Student: The target is head decoration protein, with this sequence: MQKVFNEGRHAAEFLLWEQGITYSRDNIVIVSGAGILKAGTVLGKITTGGKYKPSTATGSDGAQTAAAVLLYDVDATSADVKVAAITRGAEVNGKILAYDATVDDDAKKAAKAVQLAAVGIIVR

The starting binder is: DQKLKEEIFKIVLENFIAALKIVAEIMKRKAEGKEDEEEIDRELRNAMEFLENATRALKLAIELLNQ

Predicted structure:
Amino acid sequence: MQKVFNEGRHAAEFLLWEQGITYSRDNIVIVSGAGILKAGTVLGKITTGGKYKPSTATGSDGAQTAAAVLLYDVDATSADVKVAAITRGAEVNGKILAYDATVDDDAKKAAKAVQLAAVGIIVR
Amino acid sequence: DQKLKEEIFKIVLENFIAALKIVAEIMKRKAEGKEDEEEIDRELRNAMEFLENATRALKLAIELLNQ
Repeated sequence: MQKVFNEGRHAAEFLLWEQGITYSRDNIVIVSGAGILKAGTVLGKITTGGKYKPSTATGSDGAQTAAAVLLYDVDATSADVKVAAITRGAEVNGKILAYDATVDDDAKKAAKAVQLAAVGIIVR
Repeated sequence: DQKLKEEIFKIVLENFIAALKIVAEIMKRKAEGKEDEEEIDRELRNAMEFLENATRALKLAIELLNQ
């Protein structure tokens, strides 16, 4: 019963609640070169092409605005990776989220929480 | 802490401004008419969704600042 509400063994560590698996999740593409990413990584969408990478603190490609949280560990070092992510309607544990290296202080992390809230992902 | 809220607002505002610039660049490219119409319209829809989300984030940051 609990696994149905929290979905996925890796996701259970950060995912507190979601509206529904088919609503809250999308299959997305992590861009080649993003490296090794942990479940719980805060992601942004690159507007040209629509692929995702770790959400940077600043930037101009679109990914500087957080838009998703990665559900599973991936290795996108040498290839694009199609993978599930939380994109809406969910609550996540902020203490165990993973951030891009540029998101390196409390204000930058809090800004990611505000951006995630704007798409319906609440950081607790 | 009001100083933290102000820092959050600054970051979110800068990212919103970047979203506006992306939309403006795509609209300029569309007006020039040199690119495939379906592809440029798809890019515009993606950029508009990005701008909408960035706007919502800015509104939330303003609300936080005013608490």

Tutor: None of these binders has been made or tested, so every structure and binding effect is a prediction.

Student: The binder's Ile8, in helix 1, rests against target Ala110 and Ala111. Is binding lost with Ile8Ala?

Tutor: No, it's predicted to be preserved. Ala8 touches the same alanines, and binder Leu4 picks up target Asp106. The bulk of isoleucine seems dispensable here, but with no gain, the starting sequence remains the working design.

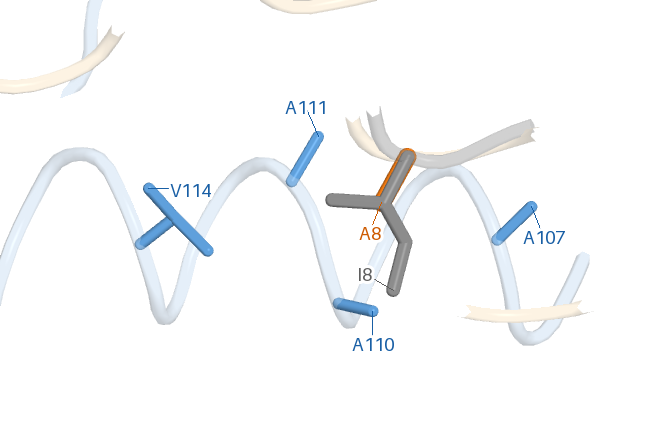
Ile8Ala near target Ala110 and Ala111, with the old side chain gray, the new one orange and target residues blue. In every panel, a dashed line is a polar contact in that particular model; the description keeps to bonds found in a majority of the models.

Student: Binder Leu4 touches target Ala107, and Ile8 touches Ala110 and Ala111. In binder helix 2, Arg42 has no stable contact, while Arg56 lies against target Ala118 and hydrogen-bonds to its backbone. Could Leu4Phe, Ile8Val, Arg42Glu and Arg56Trp together weaken the interaction?

Tutor: Unlikely; they are predicted to strengthen it. Phe4 spreads over target Asp106, Ala107 and Ala110, and Val8 meets Ala107, Ala110 and Ala111. Glu42 finds no steady partner, and Trp56 keeps target Ala118 but loses the hydrogen bond. Better coverage of the alanine-rich target helix may explain the gain, though no single mutation can take credit. All four enter the working design.

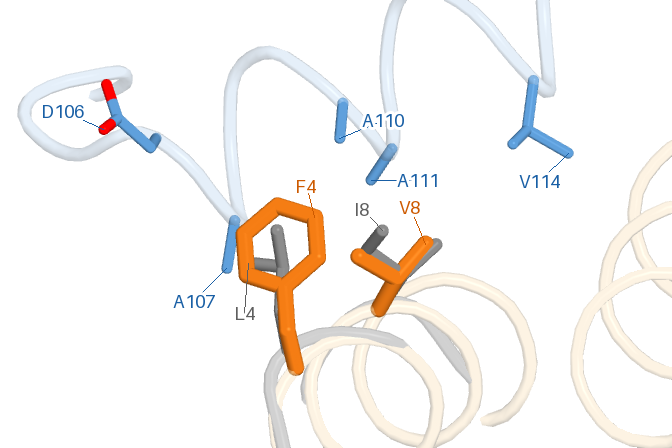
Ile8Val and Leu4Phe beside target Asp106, Ala107, Ala110 and Ala111.

Student: Binder Ala18 grazes target Gly59 and Gln64, Glu49 forms a salt bridge with target Lys45, and Asn53 and Ala57 contact target Val119 and Gln115, respectively. Does combining Ala18Asn, Glu49Gln, Asn53Trp and Ala57Arg improve complementarity at the interface?

Tutor: No, predicted binding worsens greatly, and no reliable bound arrangement emerges. Tryptophan and arginine may crowd the target helix, and glutamine gives up the charge pairing, but these effects can't be separated.

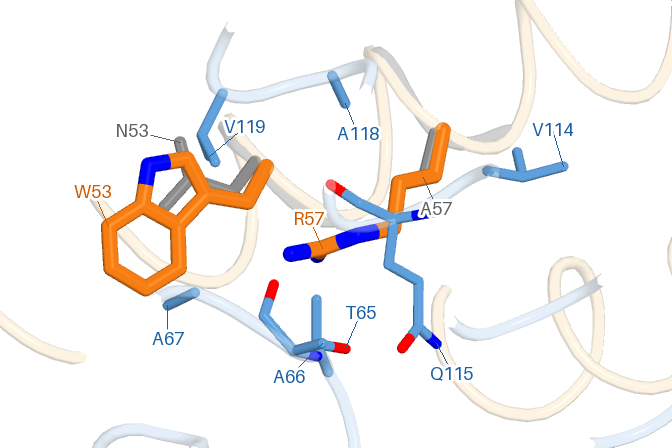
Ala57Arg and Asn53Trp overlaid on the working design's pose, near target Val114, Gln115, Ala118 and Val119.

Student: Binder Glu14, in helix 1, only brushes target Thr58. Does the Glu14Pro variant weaken or strengthen the association?

Tutor: It weakens it sharply in the prediction. Pro14 has no lasting contact, and binder Glu7 loses target Ala107. Proline lacks the backbone hydrogen that helical bonding needs, so it probably disturbs the helix that positions other interface residues.

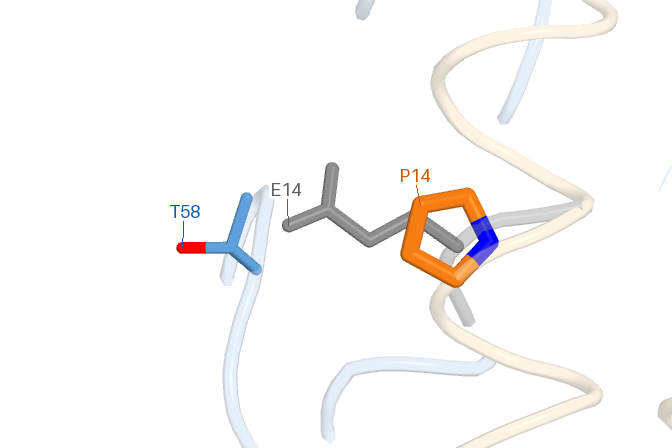
Glu14Pro beside target Thr58.

Student: Binder Ile11, in helix 1, sits against target Ala107, Lys108 and Ala111. Is binding diminished in the Ile11Glu variant?

Tutor: Yes, modelled binding is diminished. The binder docks differently, with Glu11 just skimming target Thr65. A nearby lysine might seem to invite an acid, but this patch of alanines probably needs a nonpolar partner, since burying a charge is costly.

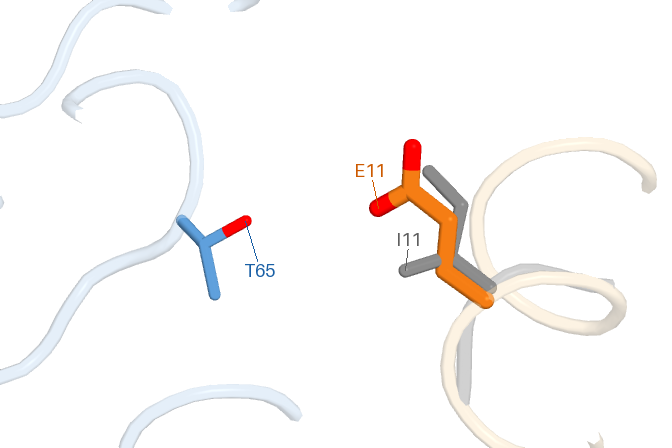
Ile11Glu near target Thr65, with the working design superimposed on the variant's pose.

Student: Binder Asn15, in helix 1, leans on target Gln64 and hydrogen-bonds to its backbone. Is binding lost with Asn15Gln?

Tutor: Yes, predicted binding declines. Yet Gln15 keeps those contacts and adds hydrogen bonds to target Gln115 and the backbone of Ala57. The contacts don't explain the decline; perhaps the longer, more flexible side chain costs more to hold in place.

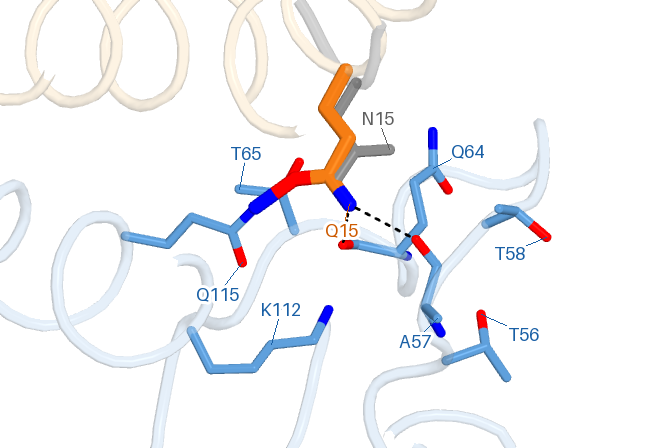
Asn15Gln among target Ala57, Gln64 and Gln115.

Student: Binder Phe4 covers target Asp106, Ala107 and Ala110, and Glu7 also meets Ala107. Binder Ala47 grazes target Thr47, and Glu49 pairs with target Lys45. Could Phe4Tyr, Glu7Trp, Ala47Glu and Glu49Asp weaken the interaction?

Tutor: Yes, they are expected to weaken it severely, and the binder can't be placed with confidence. Added bulk at positions 7 and 47, or a shorter reach at 49, might contribute, but no one cause is isolated.

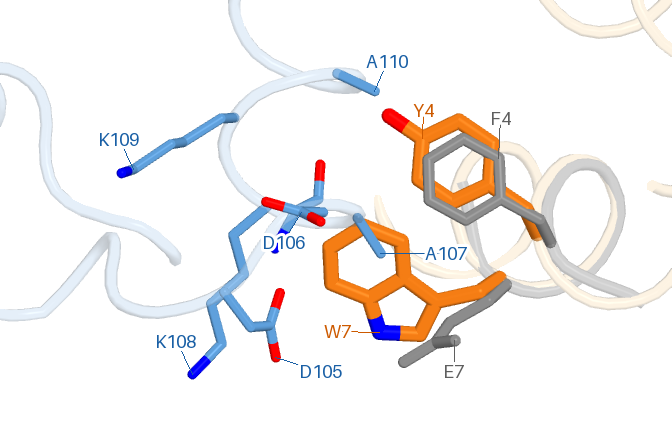
Phe4Tyr and Glu7Trp overlaid on the working design's pose, near target Asp106, Ala107 and Ala110.

Student: Binder Leu60, in helix 2, lies over target Ala117 and Ala118. Does Leu60Ser improve complementarity?

Tutor: No, computed binding worsens. Ser60 makes only a glancing contact with target Val114. Small, polar serine probably can't replace leucine's hydrophobic cover over the alanines.

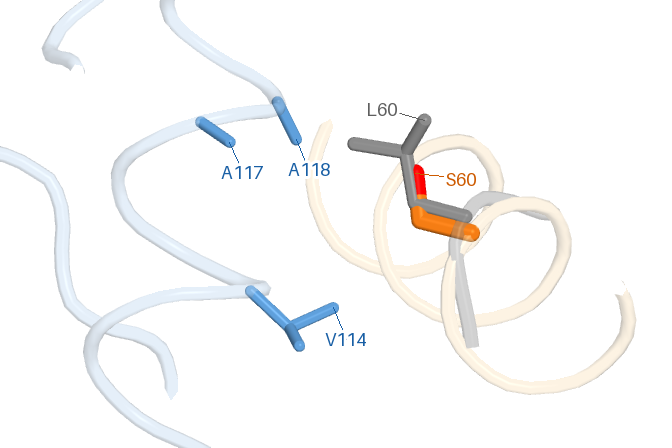
Leu60Ser near target Val114, Ala117 and Ala118.

Student: Binder Glu14 brushes target Thr58, and Glu43 touches and hydrogen-bonds to target Thr48. Binder Asn46 rests on target Thr47, bonding to its backbone and to Lys45, while binder Ala57 meets target Gln115. Does the variant with Glu14Gln, Glu43Asn, Asn46Tyr and Ala57Trp weaken or strengthen the association?

Tutor: It is predicted to weaken it greatly, leaving no trustworthy picture of the complex. Disrupted hydrogen bonds around the target's Thr47 loop and crowding by tryptophan are both plausible causes.

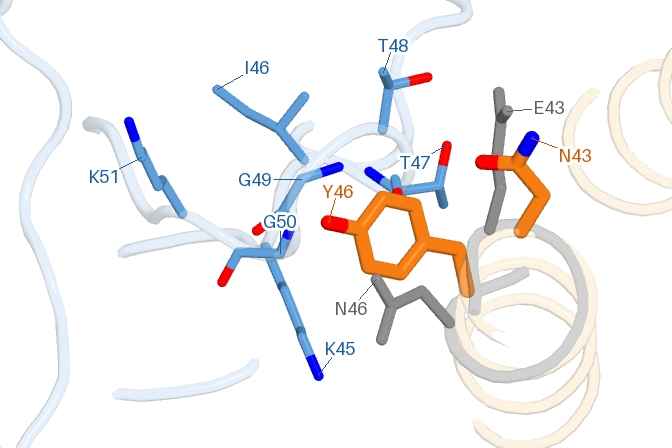
Asn46Tyr and Glu43Asn overlaid on the working design's pose, near target Lys45, Thr47 and Thr48.

Student: Binder Trp56 rests on target Ala118. Is binding diminished in the Trp56Arg variant, which restores the original residue?

Tutor: No; predicted binding is enhanced. Arg56 keeps that contact and regains the hydrogen bond to the Ala118 backbone, which likely explains its advantage. It joins the working design. This also suggests that the earlier combined gain came from among Leu4Phe, Ile8Val and Arg42Glu, despite the tryptophan.

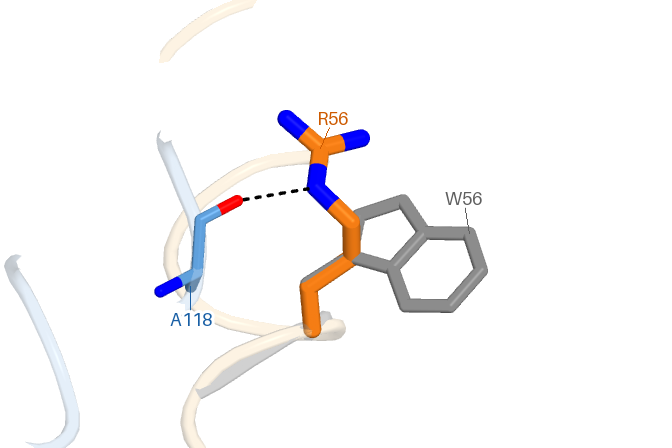
Trp56Arg beside target Ala118.

Student: Binder Met27, in helix 1, has no consistent contact with the target. Is binding lost with Met27Arg?

Tutor: No, it's preserved in the model. Arg27 has no steady partner either, so the position probably matters little to the interface. The working design keeps methionine.

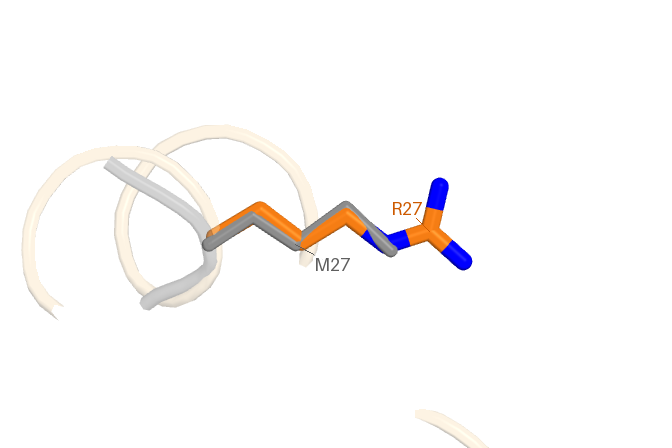
Met27Arg, with no target residue close enough to be drawn.

Student: Binder Phe50, in helix 2, presses against target Gly62, Gln64 and Thr65. Could Phe50Asn weaken the interaction?

Tutor: Unlikely; it is predicted to strengthen it greatly. Asn50 hydrogen-bonds to target Thr65, binder Ala47 settles onto target Thr47, and binder Ala57 gains target Val114. A small amide seems to suit this polar loop, and removing the ring may let helix 2 sit more snugly. The working design takes Asn50.

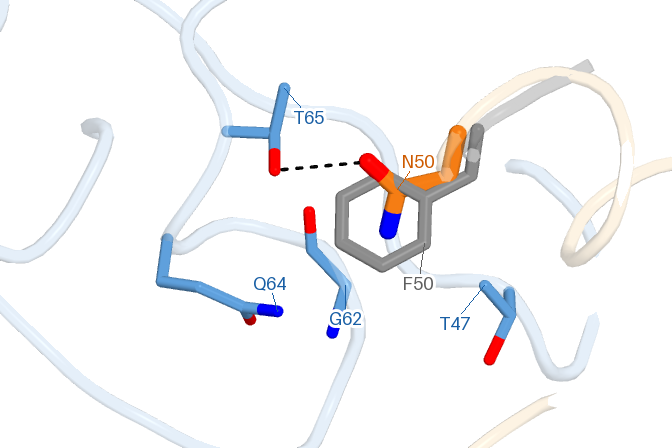
Phe50Asn among target Thr47, Gly62, Gln64 and Thr65.

Student: Binder Ile22, in helix 1, contacts target Thr47, Ser60 and Asp61. Does Ile22Ser improve complementarity?

Tutor: No, predicted binding is about unchanged. Ser22 hydrogen-bonds to the backbone of target Ser60, which binder Ala18 now touches too. These gains may offset the lost packing. Ile22 stays.

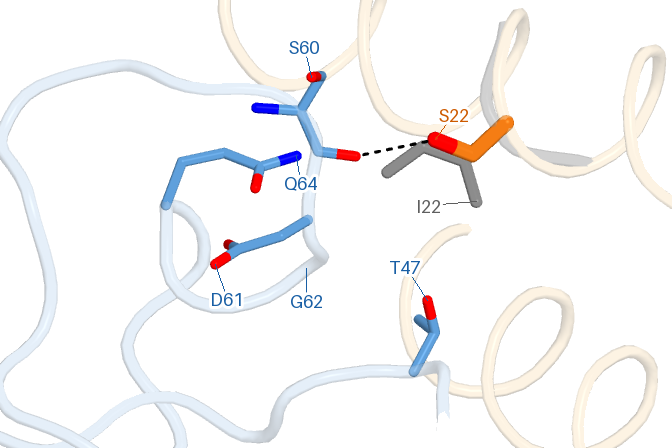
Ile22Ser near target Thr47, Ser60 and Asp61.

Student: Binder Glu49, in helix 2, has that salt bridge with target Lys45. Does the Glu49Trp variant weaken or strengthen the association?

Tutor: It does neither appreciably, by the prediction. Trp49 lies against target Lys45 and Ala67, and binder Asn46 gains packing against Lys45. Binder Asn50 switches its hydrogen bond from target Thr65 to the Lys45 backbone. New packing apparently compensates for the salt bridge, and the working design keeps Glu49.

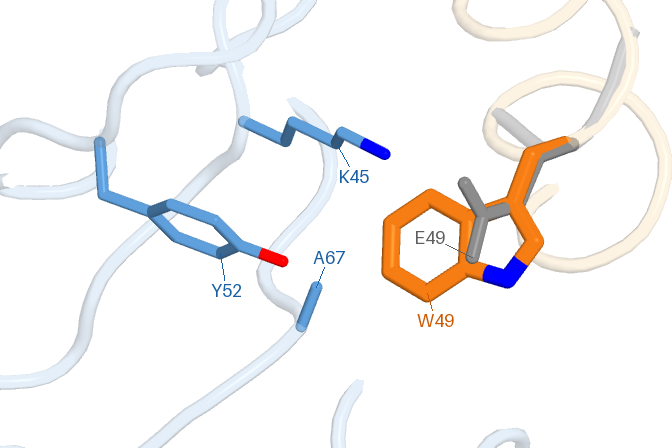
Glu49Trp near target Lys45, Tyr52 and Ala67.

Student: Binder Val8 touches target Ala107, Ala110 and Ala111, and Asn15 now bonds to the backbones of target Ala57 and Gln64. Binder Asn46 bonds to target Lys45 and Thr47, and Asn50 to target Thr65. Is binding diminished in the variant with Val8Tyr, Asn15Glu, Asn46His and Asn50Leu?

Tutor: Yes, predicted binding is greatly diminished, with no dependable docking. Tyrosine may be too large against the target helix, and replacing the asparagines puts their hydrogen bonds at risk. The blame can't be apportioned.

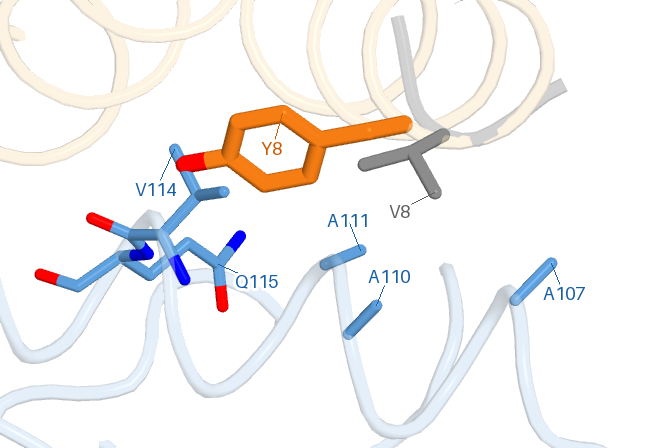
Val8Tyr overlaid on the working design's pose, near target Ala107, Ala110 and Ala111.

Student: Binder Ala57, in helix 2, nestles against target Val114 and Gln115. Is binding lost with Ala57Leu?

Tutor: Yes, computed binding declines steeply, and the binder has no convincing placement. There is probably room for little more than a methyl group here. That fits the earlier variants with arginine or tryptophan at this position, though they carry other mutations too.

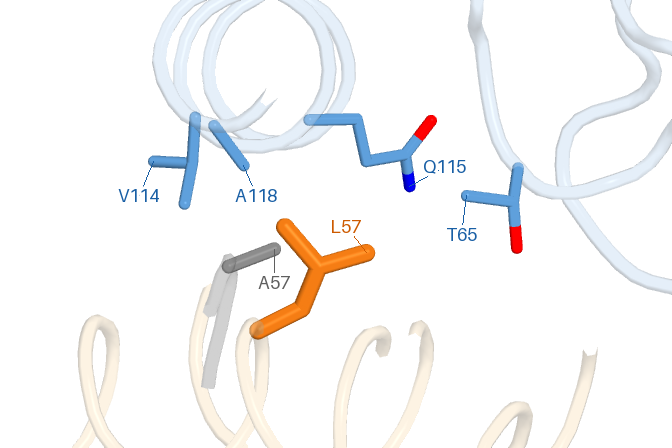
Ala57Leu near target Thr65, Val114, Gln115 and Ala118.

Student: Binder Asn46, in helix 2, lies against target Thr47 and hydrogen-bonds to its backbone and to target Lys45. Could Asn46Glu weaken the interaction?

Tutor: Yes, it is expected to weaken it greatly. The binder shifts to another pose, where Glu46 has no stable contact. Asparagine's side chain both donates and accepts hydrogen bonds, whereas the longer glutamate only accepts, so it probably can't reproduce the arrangement despite the nearby lysine.

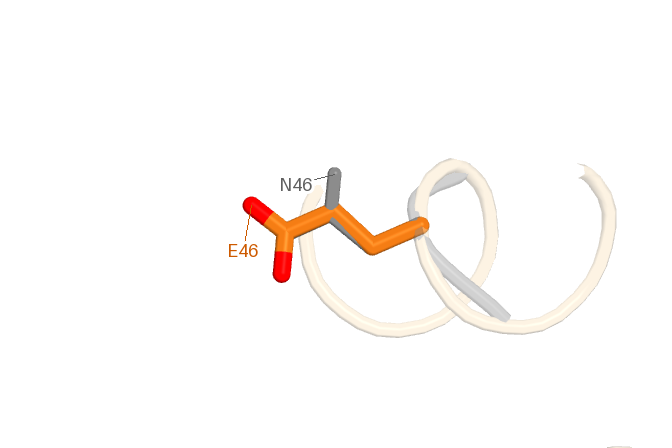
Asn46Glu with the working design superimposed on the variant's pose and no target residue close enough to be drawn.

Student: Which design comes out best overall?

Tutor: The working design carrying Leu4Phe, Ile8Val, Arg42Glu and Phe50Asn. It is predicted to bind far better than the start, and its interface is modelled with confidence. Its sequence is: DQKFKEEVFKIVLENFIAALKIVAEIMKRKAEGKEDEEEIDEELRNAMENLENATRALKLAIELLNQ

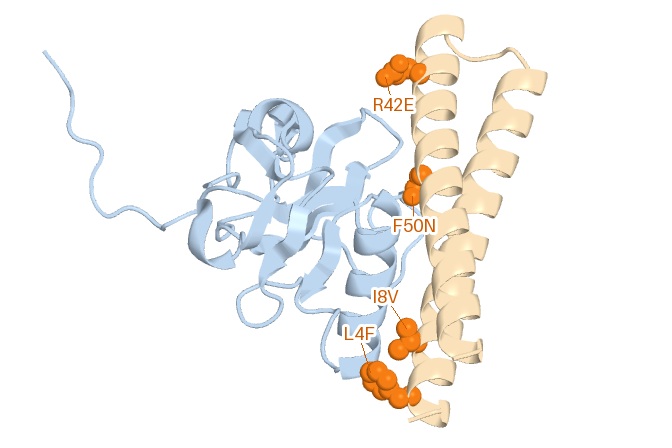
The whole final complex, with the target pale blue, the binder pale orange and side chains that differ from the start as orange spheres.

Student: What does this target want from a binder?

Tutor: The predictions favor nonpolar cover along the target's alanine-rich helix, supplied by binder Phe4, Val8, Ile11, Val12 and Leu60. They favor a small alanine at binder position 57, and arginine over tryptophan at 56, where it reaches the backbone of target Ala118. Facing the target's loops and Lys45, they favor short amides that can hydrogen-bond: binder Asn15, Asn46 and Asn50. Binder positions 22, 27 and 49 look more forgiving, and 8 tolerates alanine.

In the binder, they argue against an acid at 11, serine at 60, proline within helix 1, longer side chains at 15 or 46, and bulk at 50 or 57.